Q: The target is a ubiquitin-like domain-containing protein from Ascaridoidea, possibly just one domain of it. Where does the antibody Fv sit, given these sequences?

Target: MIQTNILSSKNSRGTTLSIDLEPTATVKQLLAELRSEHALKDEDINNAKLIFKGKKLEFDKTLEESGIENCSIITIEQV

Starting design: VH: EVQLVESGGGLVQPGGSLRLSCAASGFTLSAGRMHWVRQAPGKGLEWVASIYLLSGKTYYADSVKGRFTISADTSKNTAYLQMNSLRAEDTAVYYCARRGISRGGGGGSGGFYWGQGTLVTVSS VL: DIQMTQSPSSLSASVGDRVTITCRASQDIGNNLAWYQQKPGKAPKLLIYSASYLQSGVPSRFSGSRSGTDFTLTISSLQPEDFATYYCQQGGYASSPWTFGQGTKVEIK

Modelled complex:
């Protein structure tokens, strides 16, 4: 189980989203959960890239493969 | 809006079986966890079972281990609790519940969703 | 497993009173604690998540705090609608299941 924080760069005032996923979830599944629960607008998700430790996350990689651990911080940046 | 709706409760004799359903709407049940929690009349909340939707791993309270089975069918957006060998002490309102996405640091919906519950009565 | 020791089991109070309810975790759970309000015949309603964050739509008279493994729910000025049973819940630390406190019934004096 990974609880990770997602910082939206669109909302620079420090709003964070906390999401609870298994380490085997893919980055694609992370985005799908954000869309499914309406945590971000579709427009914001469709045009976003996810950044972790300065690197863009790859869609098909798992959170574990991406080096994401419990309490990791992932940034959403708009294109 | 996110909703969880339990169904399948009713009156059953000791030793009997019952299957509860938890229909999710307003989101896709594909990842994360789903839980069953029960509350006996006049008593507190008791966790019963959890399922991790991606791995399929399941966890049970000792009081139900070997008798209850939690499962999910993502194509139906529904979780289930199969209850076998029911006992009088299993009499309770059964809730399904899930942690959703929560917002820290300011605003937005914090993320525990509960259904309205379904009553299971185990009595002769 | 993580045990949550909630106290008191019940209390009587008047409208306007300051009410404090505590939970102690048997081990370090960080801020992974929620507070719920439950009225008869209703599902639990989330009040506080992550120990101290107020759920949207919950009145500001409710607050939560943490000191180590001790967690506190405070109602600064009790209102008629606050007579209910309150539960703390640890939200699953590592592979541990959810665990609830025994509950605190707040009754009118």
């Amino acid at each position: 189980m990974i609880q990770t924080n997602i910082l939206s760069s669109k909302n620079s005032r420090g709003t964070t989203l906390s999401i609870d996923l298994e380490p085997t979830a893919t980055v694609k599944q992370l985005l799908a959960e954000l869309r499914s629960e309406h945590a971000l607008k579709d427009e914001d998700i469709n045009n976003a890239k996810l950044i972790f430790k300065g690197k863009k996350l790859e869609f098909d990689k798992t959170l574990e493969e991406s080096g994401i651990e419990n309490c990791s911080i992932i940034t959403i940046e708009q294109v | 809006e996110v909703q969880l709706v339990e169904s399948g409760g009713g009156l059953v004799q000791p030793g009997g079986s019952l299957r509860l359903s938890c229909a999710a709407s307003g989101f896709t049940l594909s990842a994360g966890r789903m839980h069953w929690v029960r509350q006996a009349p006049g008593k507190g909340l008791e966790w019963v079972a959890s399922i991790y939707l991606l791995s399929g791993k399941t966890y049970y309270a000792d009081s139900v281990k070997g008798r209850f089975t939690i499962s999910a069918d993502t194509s139906k957006n529904t979780a289930y609790l199969q209850m076998n060998s029911l006992r009088a002490e299993d009499t309770a309102v059964y809730y399904c519940a899930r942690r959703g996405i929560s917002r820290g640091g300011g605003g937005g919906s914090g993320g525990f969703y509960w259904g309205q519950g379904t009553l299971v009565t185990v009595s002769s | 497993d993580i045990q949550m020791t909630q106290s008191p089991s019940s209390l009587s109070a008047s409208v306007g009173d300051r009410v404090t309810i505590t939970c102690r975790a048997s081990q370090d759970i960080g801020n992974n604690l929620a507070w719920y309000q439950q009225k008869p015949g209703k599902a639990p309603k989330l009040l506080i998540y992550s120990a101290s964050y107020l759920q949207s739509g919950v009145p500001s008279r409710f607050s939560g705090s943490r000191s180590g493994t001790d967690f506190t729910l405070t109602i600064s000025s009790l209102q008629p609608e606050d007579f209910a049973t309150y539960y703390c819940q640890q939200g699953g630390y590592a592979s541990s299941p959810w665990t609830f406190g025994q509950g605190t019934k707040v009754e009118i004096k």

A: Heavy CDR-H3 follows the target strand around Ser18 and reaches the helix bearing Glu33 and Glu37, while CDR-H2 meets target Glu22. Numbering is sequential along each chain. All structures and outcomes here are computed, with nothing measured in a laboratory.

Q: What does heavy Ser102Gly do?

A: It is expected to reduce affinity. Heavy Ser102, in CDR-H3, hydrogen-bonds backbone to backbone with target Ser18. Glycine could make that bond too, but no reliable pose emerges, perhaps because it leaves the loop too flexible.

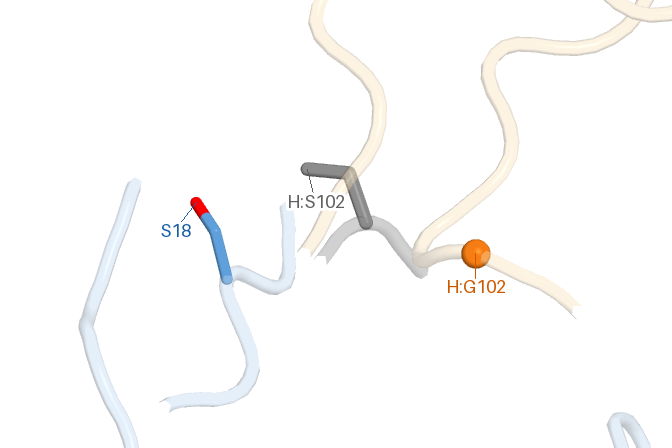
Heavy Ser102Gly overlaid on the earlier pose beside target Ser18, with the old side chain gray, the new orange and target residues blue. The close-ups each come from a single predicted structure, whose polar contacts are dashed; the text counts only contacts that most of the models share.

Q: And heavy Arg98Asn + Arg99Ile?

A: The calculation disfavors the pair. At the base of CDR-H3, heavy Arg98 forms salt bridges with target Glu33 and Glu37, and heavy Arg99 rests against target Asp20. The candidate cannot be placed confidently, plausibly because it removes two positive charges facing an acidic surface.

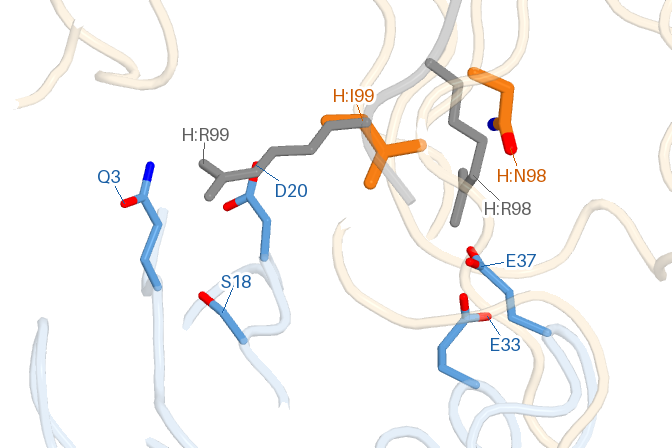
Heavy Arg98Asn + Arg99Ile overlaid on the earlier pose, near target Asp20, Glu33 and Glu37.

Q: How about heavy Arg99His + light Gly92Tyr?

A: Affinity is expected to fall. A shorter, mostly neutral histidine replaces the arginine beside target Asp20, and tyrosine adds bulk at a CDR-L3 position with no consistent contact. The resulting pose is uncertain, and neither substitution can be blamed alone.

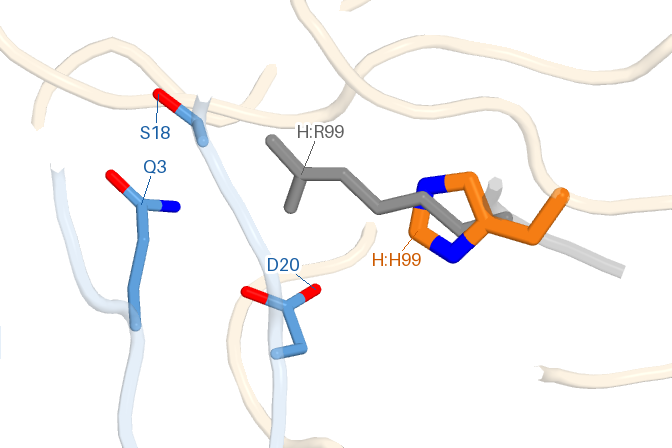
Heavy Arg99His with target Gln3, Ser18 and Asp20.

Q: What of heavy Leu53Phe + Arg99Gly + Gly104Ser?

A: This is disfavored, so the start remains the working design. There, heavy Leu53 grazes target Glu22, heavy Arg99 meets target Asp20, and heavy Gly104 pairs backbones with target Thr16. The new contacts cannot be trusted, though losing the charge at heavy 99 is again a possible cause.

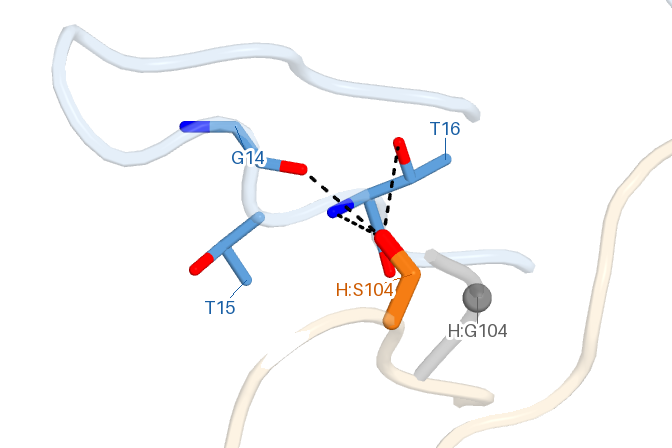
Heavy Gly104Ser with target Gly14, Thr15 and Thr16.

Q: And heavy Arg99Lys + heavy Arg103Tyr + light Ala94Gly?

A: This candidate is expected to enhance affinity and becomes the working design. Heavy Lys99 makes a salt bridge with target Asp20, where arginine only made contact. Heavy Tyr103 gives up a hydrogen bond to the target Ala39 backbone but lies against both Leu17 and Ala39, a nonpolar patch suited to a ring. Light 94 still just brushes target Met1. The heavy substitutions seem the likelier contributors, but neither is isolated.

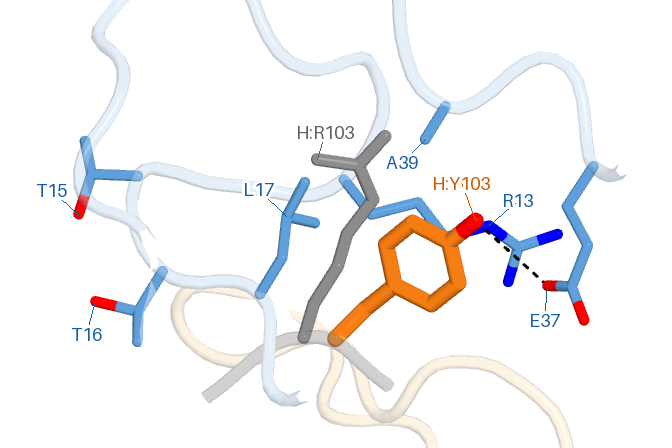
Heavy Arg103Tyr with target Arg13, Leu17 and Ala39.

Q: What does heavy Gly104Leu do?

A: The calculation favors it, and it is carried forward. The backbone hydrogen bond with target Thr16 persists, and the new side chain settles against target Thr16 and Ser18. The gain belongs to this single substitution, probably because leucine covers surface that glycine leaves bare.

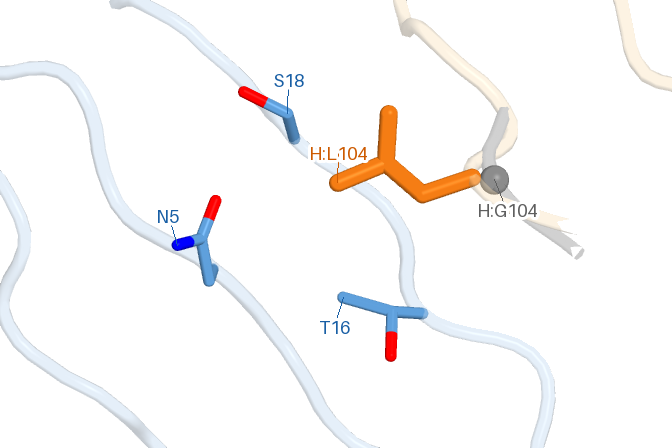
Heavy Gly104Leu with target Asn5, Thr16 and Ser18.

Q: How does heavy Arg98Ile + Gly100Pro + Tyr103Ser fare?

A: It is expected to reduce affinity sharply, and yields no dependable pose. Isoleucine cannot keep the salt bridge to target Glu37, and serine lacks the ring that covers target Leu17 and Ala39. Proline may also distort CDR-H3 where glycine skims target Ser18 and Glu37.

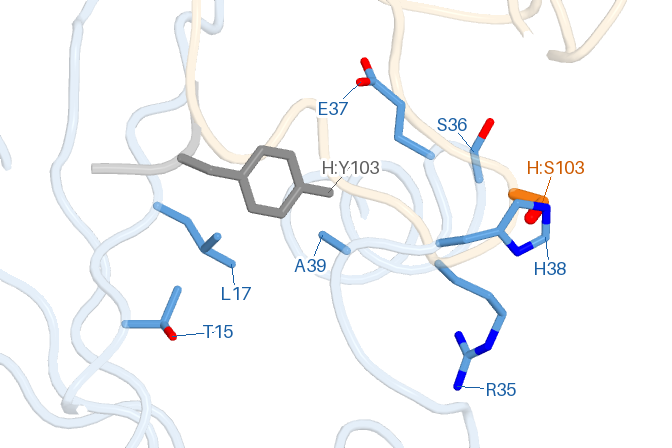
Heavy Tyr103Ser overlaid on the earlier pose, near target Leu17, Glu37 and Ala39.

Q: And heavy Ser55Lys + Ile101Thr?

A: These are strongly disfavored. Heavy Ser55 hydrogen-bonds to target Glu22, while heavy Ile101 nestles among target Leu17, Ile19, Leu34 and Glu37. With the new pose unresolved, the reasons are inferences: lysine may be too long for serine's place, and threonine too small and polar for a largely hydrophobic pocket.

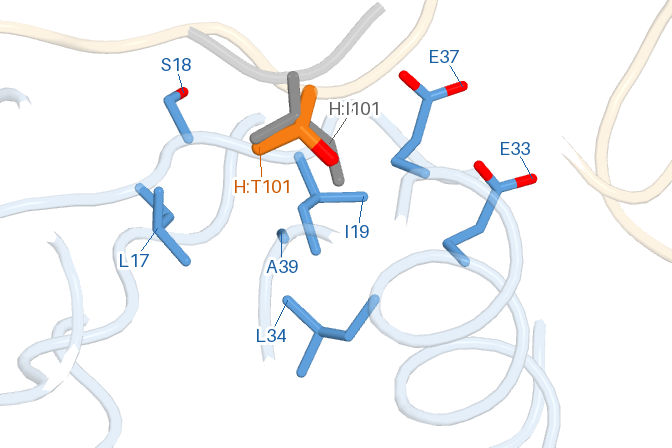
Heavy Ile101Thr with target Leu17, Ile19, Leu34 and Glu37.

Q: What about heavy Ser102Gln + light Tyr93Phe?

A: The pair is favored and joins the working design. Heavy Gln102 keeps the backbone pairing with target Ser18. Light Phe93, in CDR-L3, grazes target Gln3 as well as the Asn70 that tyrosine brushes. Such small differences do not explain the gain.

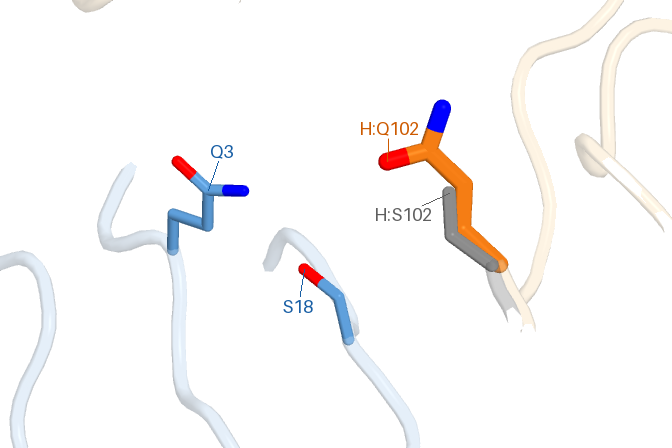
Heavy Ser102Gln with target Gln3 and Ser18.

Q: And heavy Ser109Leu + light Ser95Asp?

A: Enhanced affinity is expected, and both are kept. Neither serine has a steady partner, whereas heavy Leu109 leans on target Arg13 and light Asp95 hydrogen-bonds to the target Met1 backbone. These additions apparently outweigh a lost salt bridge between heavy Arg33 and target Asp20.

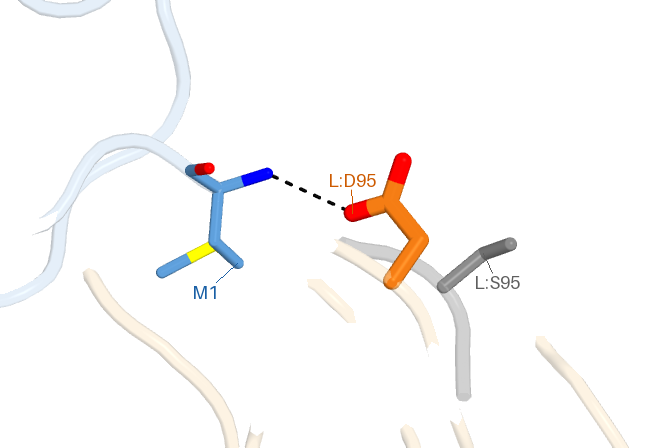
Light Ser95Asp with target Met1.

Q: What happens with heavy Tyr52Arg?

A: Predicted affinity drops steeply, and the complex has no trustworthy arrangement. In CDR-H2, heavy Tyr52 lies against target Met1 and Glu22. Arginine would complement the glutamate's charge, so the result suggests that the ring's shape and packing matter more here.

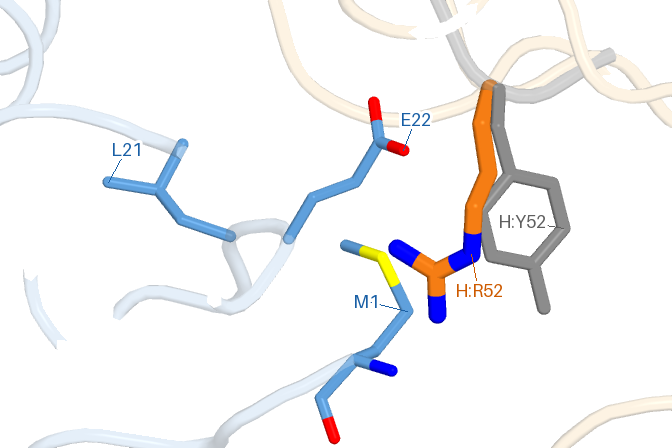
Heavy Tyr52Arg overlaid on the earlier pose, near target Met1, Leu21 and Glu22.

Q: How about heavy Ile101Asp + Gln102Asn?

A: The calculation strongly disfavors this and finds no convincing pose. Asparagine could in principle retain the backbone bond to target Ser18. Aspartate is the likelier problem, since it would put a negative charge among target Leu17, Ile19 and Leu34, next to acidic Glu37.

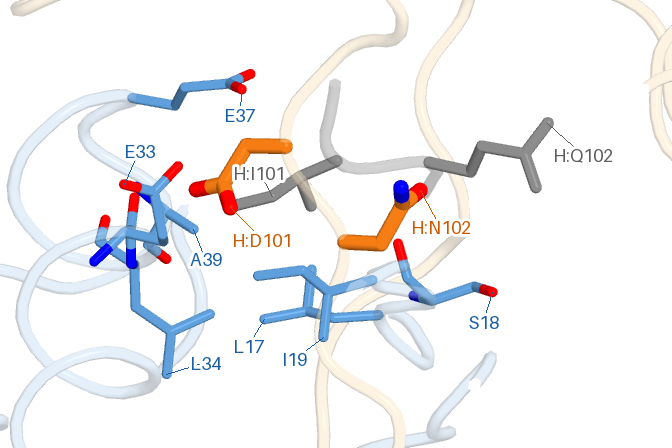
Heavy Ile101Asp + Gln102Asn overlaid on the earlier pose, near target Leu17, Ser18, Ile19 and Leu34.

Q: And heavy Leu53Trp + Tyr113Phe?

A: Together they are expected to reduce affinity. Tryptophan, despite its size, only grazes target Glu22 as leucine does, and heavy 113 loses its faint contact with target Glu37. Heavy Ala31 trades packing against target Glu33 for a backbone bond with target Glu22. No clear cause stands out.

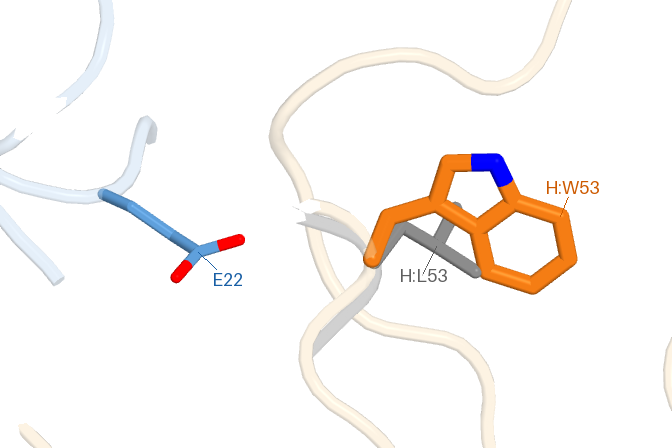
Heavy Leu53Trp with target Glu22.

Q: What of heavy Thr28Leu + Gly100Ser + Tyr113Asn?

A: This candidate is disfavored. Heavy Leu28 preserves the backbone hydrogen bond to target Ser36, and heavy Ser100 gains a bond to target Glu37, which heavy 113 no longer brushes. However, heavy Ile101 loses its backbone bond to that glutamate, and heavy Arg98 its salt bridge with target Glu33. The new bond may come at the expense of a better network.

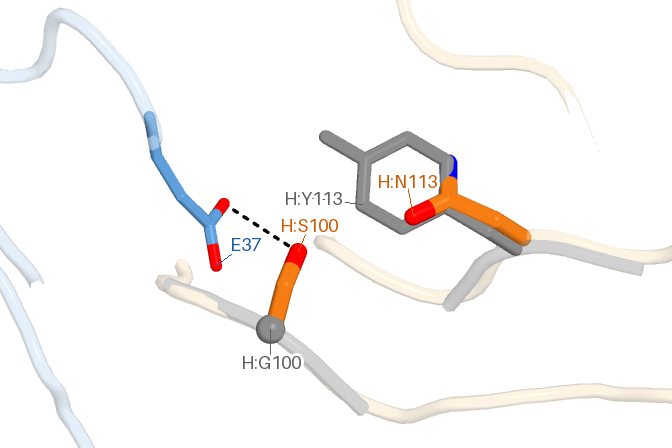
Heavy Gly100Ser + Tyr113Asn with target Glu37.

Q: How does heavy Ile101Thr + Tyr103His fare?

A: A large reduction in affinity is expected. Threonine adds a hydrogen bond to target Glu37 but no longer reaches target Ile19 or Leu34. Histidine keeps only target Leu17, where tyrosine also covers Arg13 and Ala39. Light Asn32 loses its bond to target Gln3, although heavy Arg33 regains its bridge to target Asp20. Polar gains seem a poor exchange for this packing.

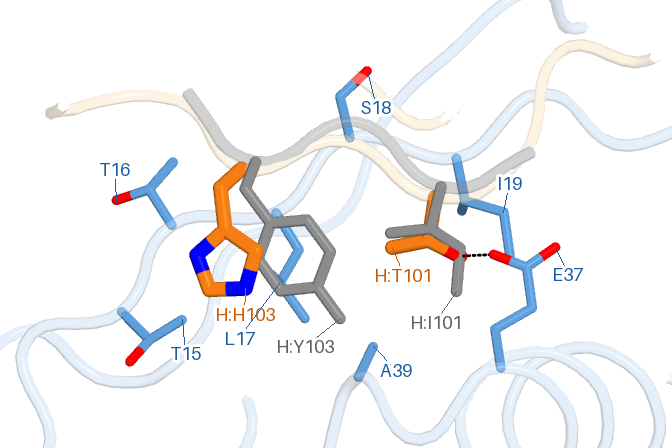
Heavy Ile101Thr + Tyr103His with target Leu17, Ile19, Glu37 and Ala39.

Q: And heavy Leu54Arg + Gln102Lys?

A: The pair is heavily disfavored. Heavy Arg54 still meets target Ala25 and Gln29 but swaps a backbone hydrogen bond to target Glu22 for a salt bridge. Heavy Lys102 keeps its bond with target Ser18 and adds packing. Elsewhere, heavy Ser30 loses its bond to target Glu33, and heavy Arg33 leaves target Met1 while bridging to Asp20. That rearrangement may cost more than the salt bridges return.

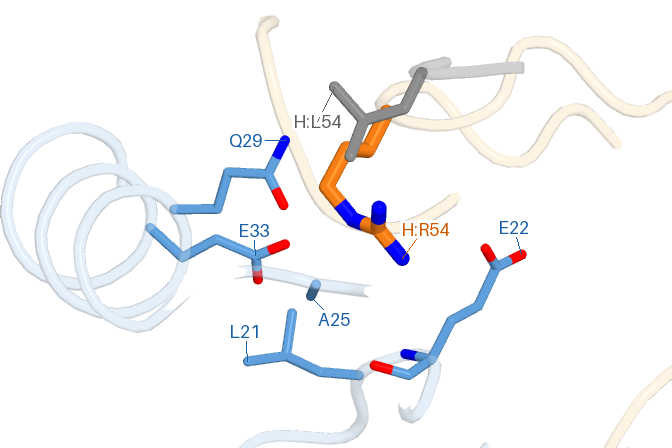
Heavy Leu54Arg near target Glu22, Ala25 and Gln29, with the old binder overlaid on the new pose.

Q: What about heavy Gly26Lys + heavy Ser30Gln + light Ser56Glu?

A: The calculation favors this, making it the working design. In CDR-H1, heavy 26 goes from glancing contact to a backbone hydrogen bond with target His38. The longer heavy Gln30 keeps the bond to target Glu33 and also reaches the target Ala32 backbone. In CDR-L2, light Glu56 turns a faint contact with target Arg13 into a salt bridge. Heavy Leu104 also gains a backbone bond to target Thr15. Any of these could contribute.

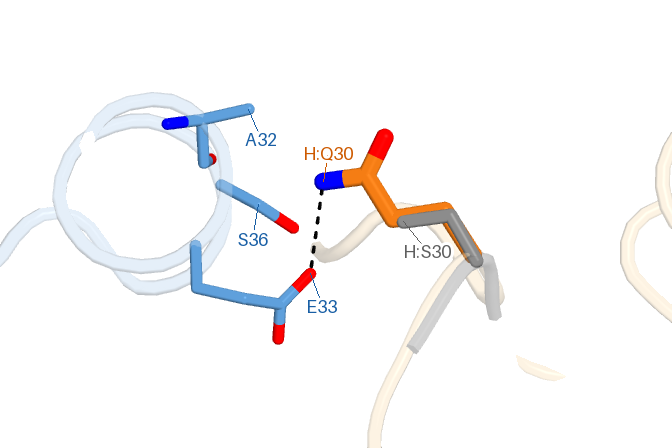
Heavy Ser30Gln with target Ala32, Glu33 and Ser36.

Q: And heavy Phe27Leu + heavy Ser55His + light Phe93Tyr?

A: This is expected to reduce affinity and is not kept. Heavy Leu27 makes firmer contact with target Glu37, and light Tyr93 merely skims target Met1 and Asn70. Heavy His55 loses both of serine's hydrogen bonds to target Glu22, and heavy Leu54 loses its own. The bonds from heavy Lys26 to target His38 and heavy Gln30 to target Glu33 also vanish, suggesting that both loops sit less well.

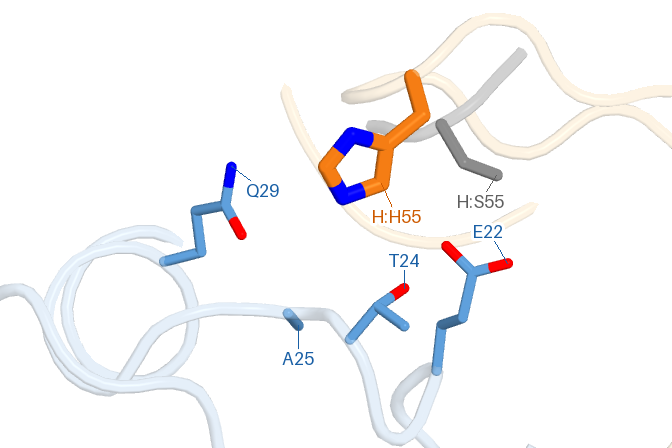
Heavy Ser55His near target Glu22 and Thr24, with the old binder overlaid on the new pose.

Q: Which design comes out best overall?

A: The working design does, with a confidently modelled interface and a large predicted gain over the start. It carries heavy Gly26Lys + Ser30Gln + Arg99Lys + Ser102Gln + Arg103Tyr + Gly104Leu + Ser109Leu and light Ser56Glu + Tyr93Phe + Ala94Gly + Ser95Asp.

Final design: VH: EVQLVESGGGLVQPGGSLRLSCAASKFTLQAGRMHWVRQAPGKGLEWVASIYLLSGKTYYADSVKGRFTISADTSKNTAYLQMNSLRAEDTAVYYCARKGIQYLGGGGLGGFYWGQGTLVTVSS VL: DIQMTQSPSSLSASVGDRVTITCRASQDIGNNLAWYQQKPGKAPKLLIYSASYLQEGVPSRFSGSRSGTDFTLTISSLQPEDFATYYCQQGGFGDSPWTFGQGTKVEIK

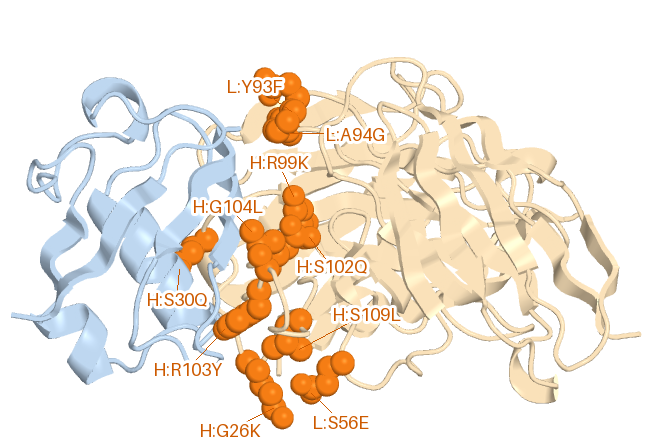
The whole final complex, with the target pale blue, the binder pale orange and side chains that differ from the start as orange spheres.

Q: So what does this target want from a binder?

A: The predictions favor a CDR-H3 that pairs backbones with target Thr16 and Ser18 and supplies hydrophobic bulk: isoleucine at heavy 101 between strand and helix, tyrosine at heavy 103 over target Leu17 and Ala39, and leucine at heavy 104. Around that core they favor complementary charges, with heavy Arg98 facing target Glu33 and Glu37, heavy Lys99 facing target Asp20, and light Glu56 facing target Arg13. Target Glu22 is best served by the ring of heavy Tyr52 and hydrogen bonds from the heavy Leu54 backbone and small heavy Ser55. Heavy Gln30, heavy Leu109 and light Asp95 extend the rim.

The predictions argue against glycine at heavy 102 and arginine at heavy 52. Less certainly, since these substitutions come in combinations, they also discourage polar residues at heavy 101, loss of charge at heavy 98 or 99, and larger side chains at heavy 55 or 100. An extra salt bridge or hydrogen bond is no assurance of a predicted gain when existing packing or backbone bonds give way.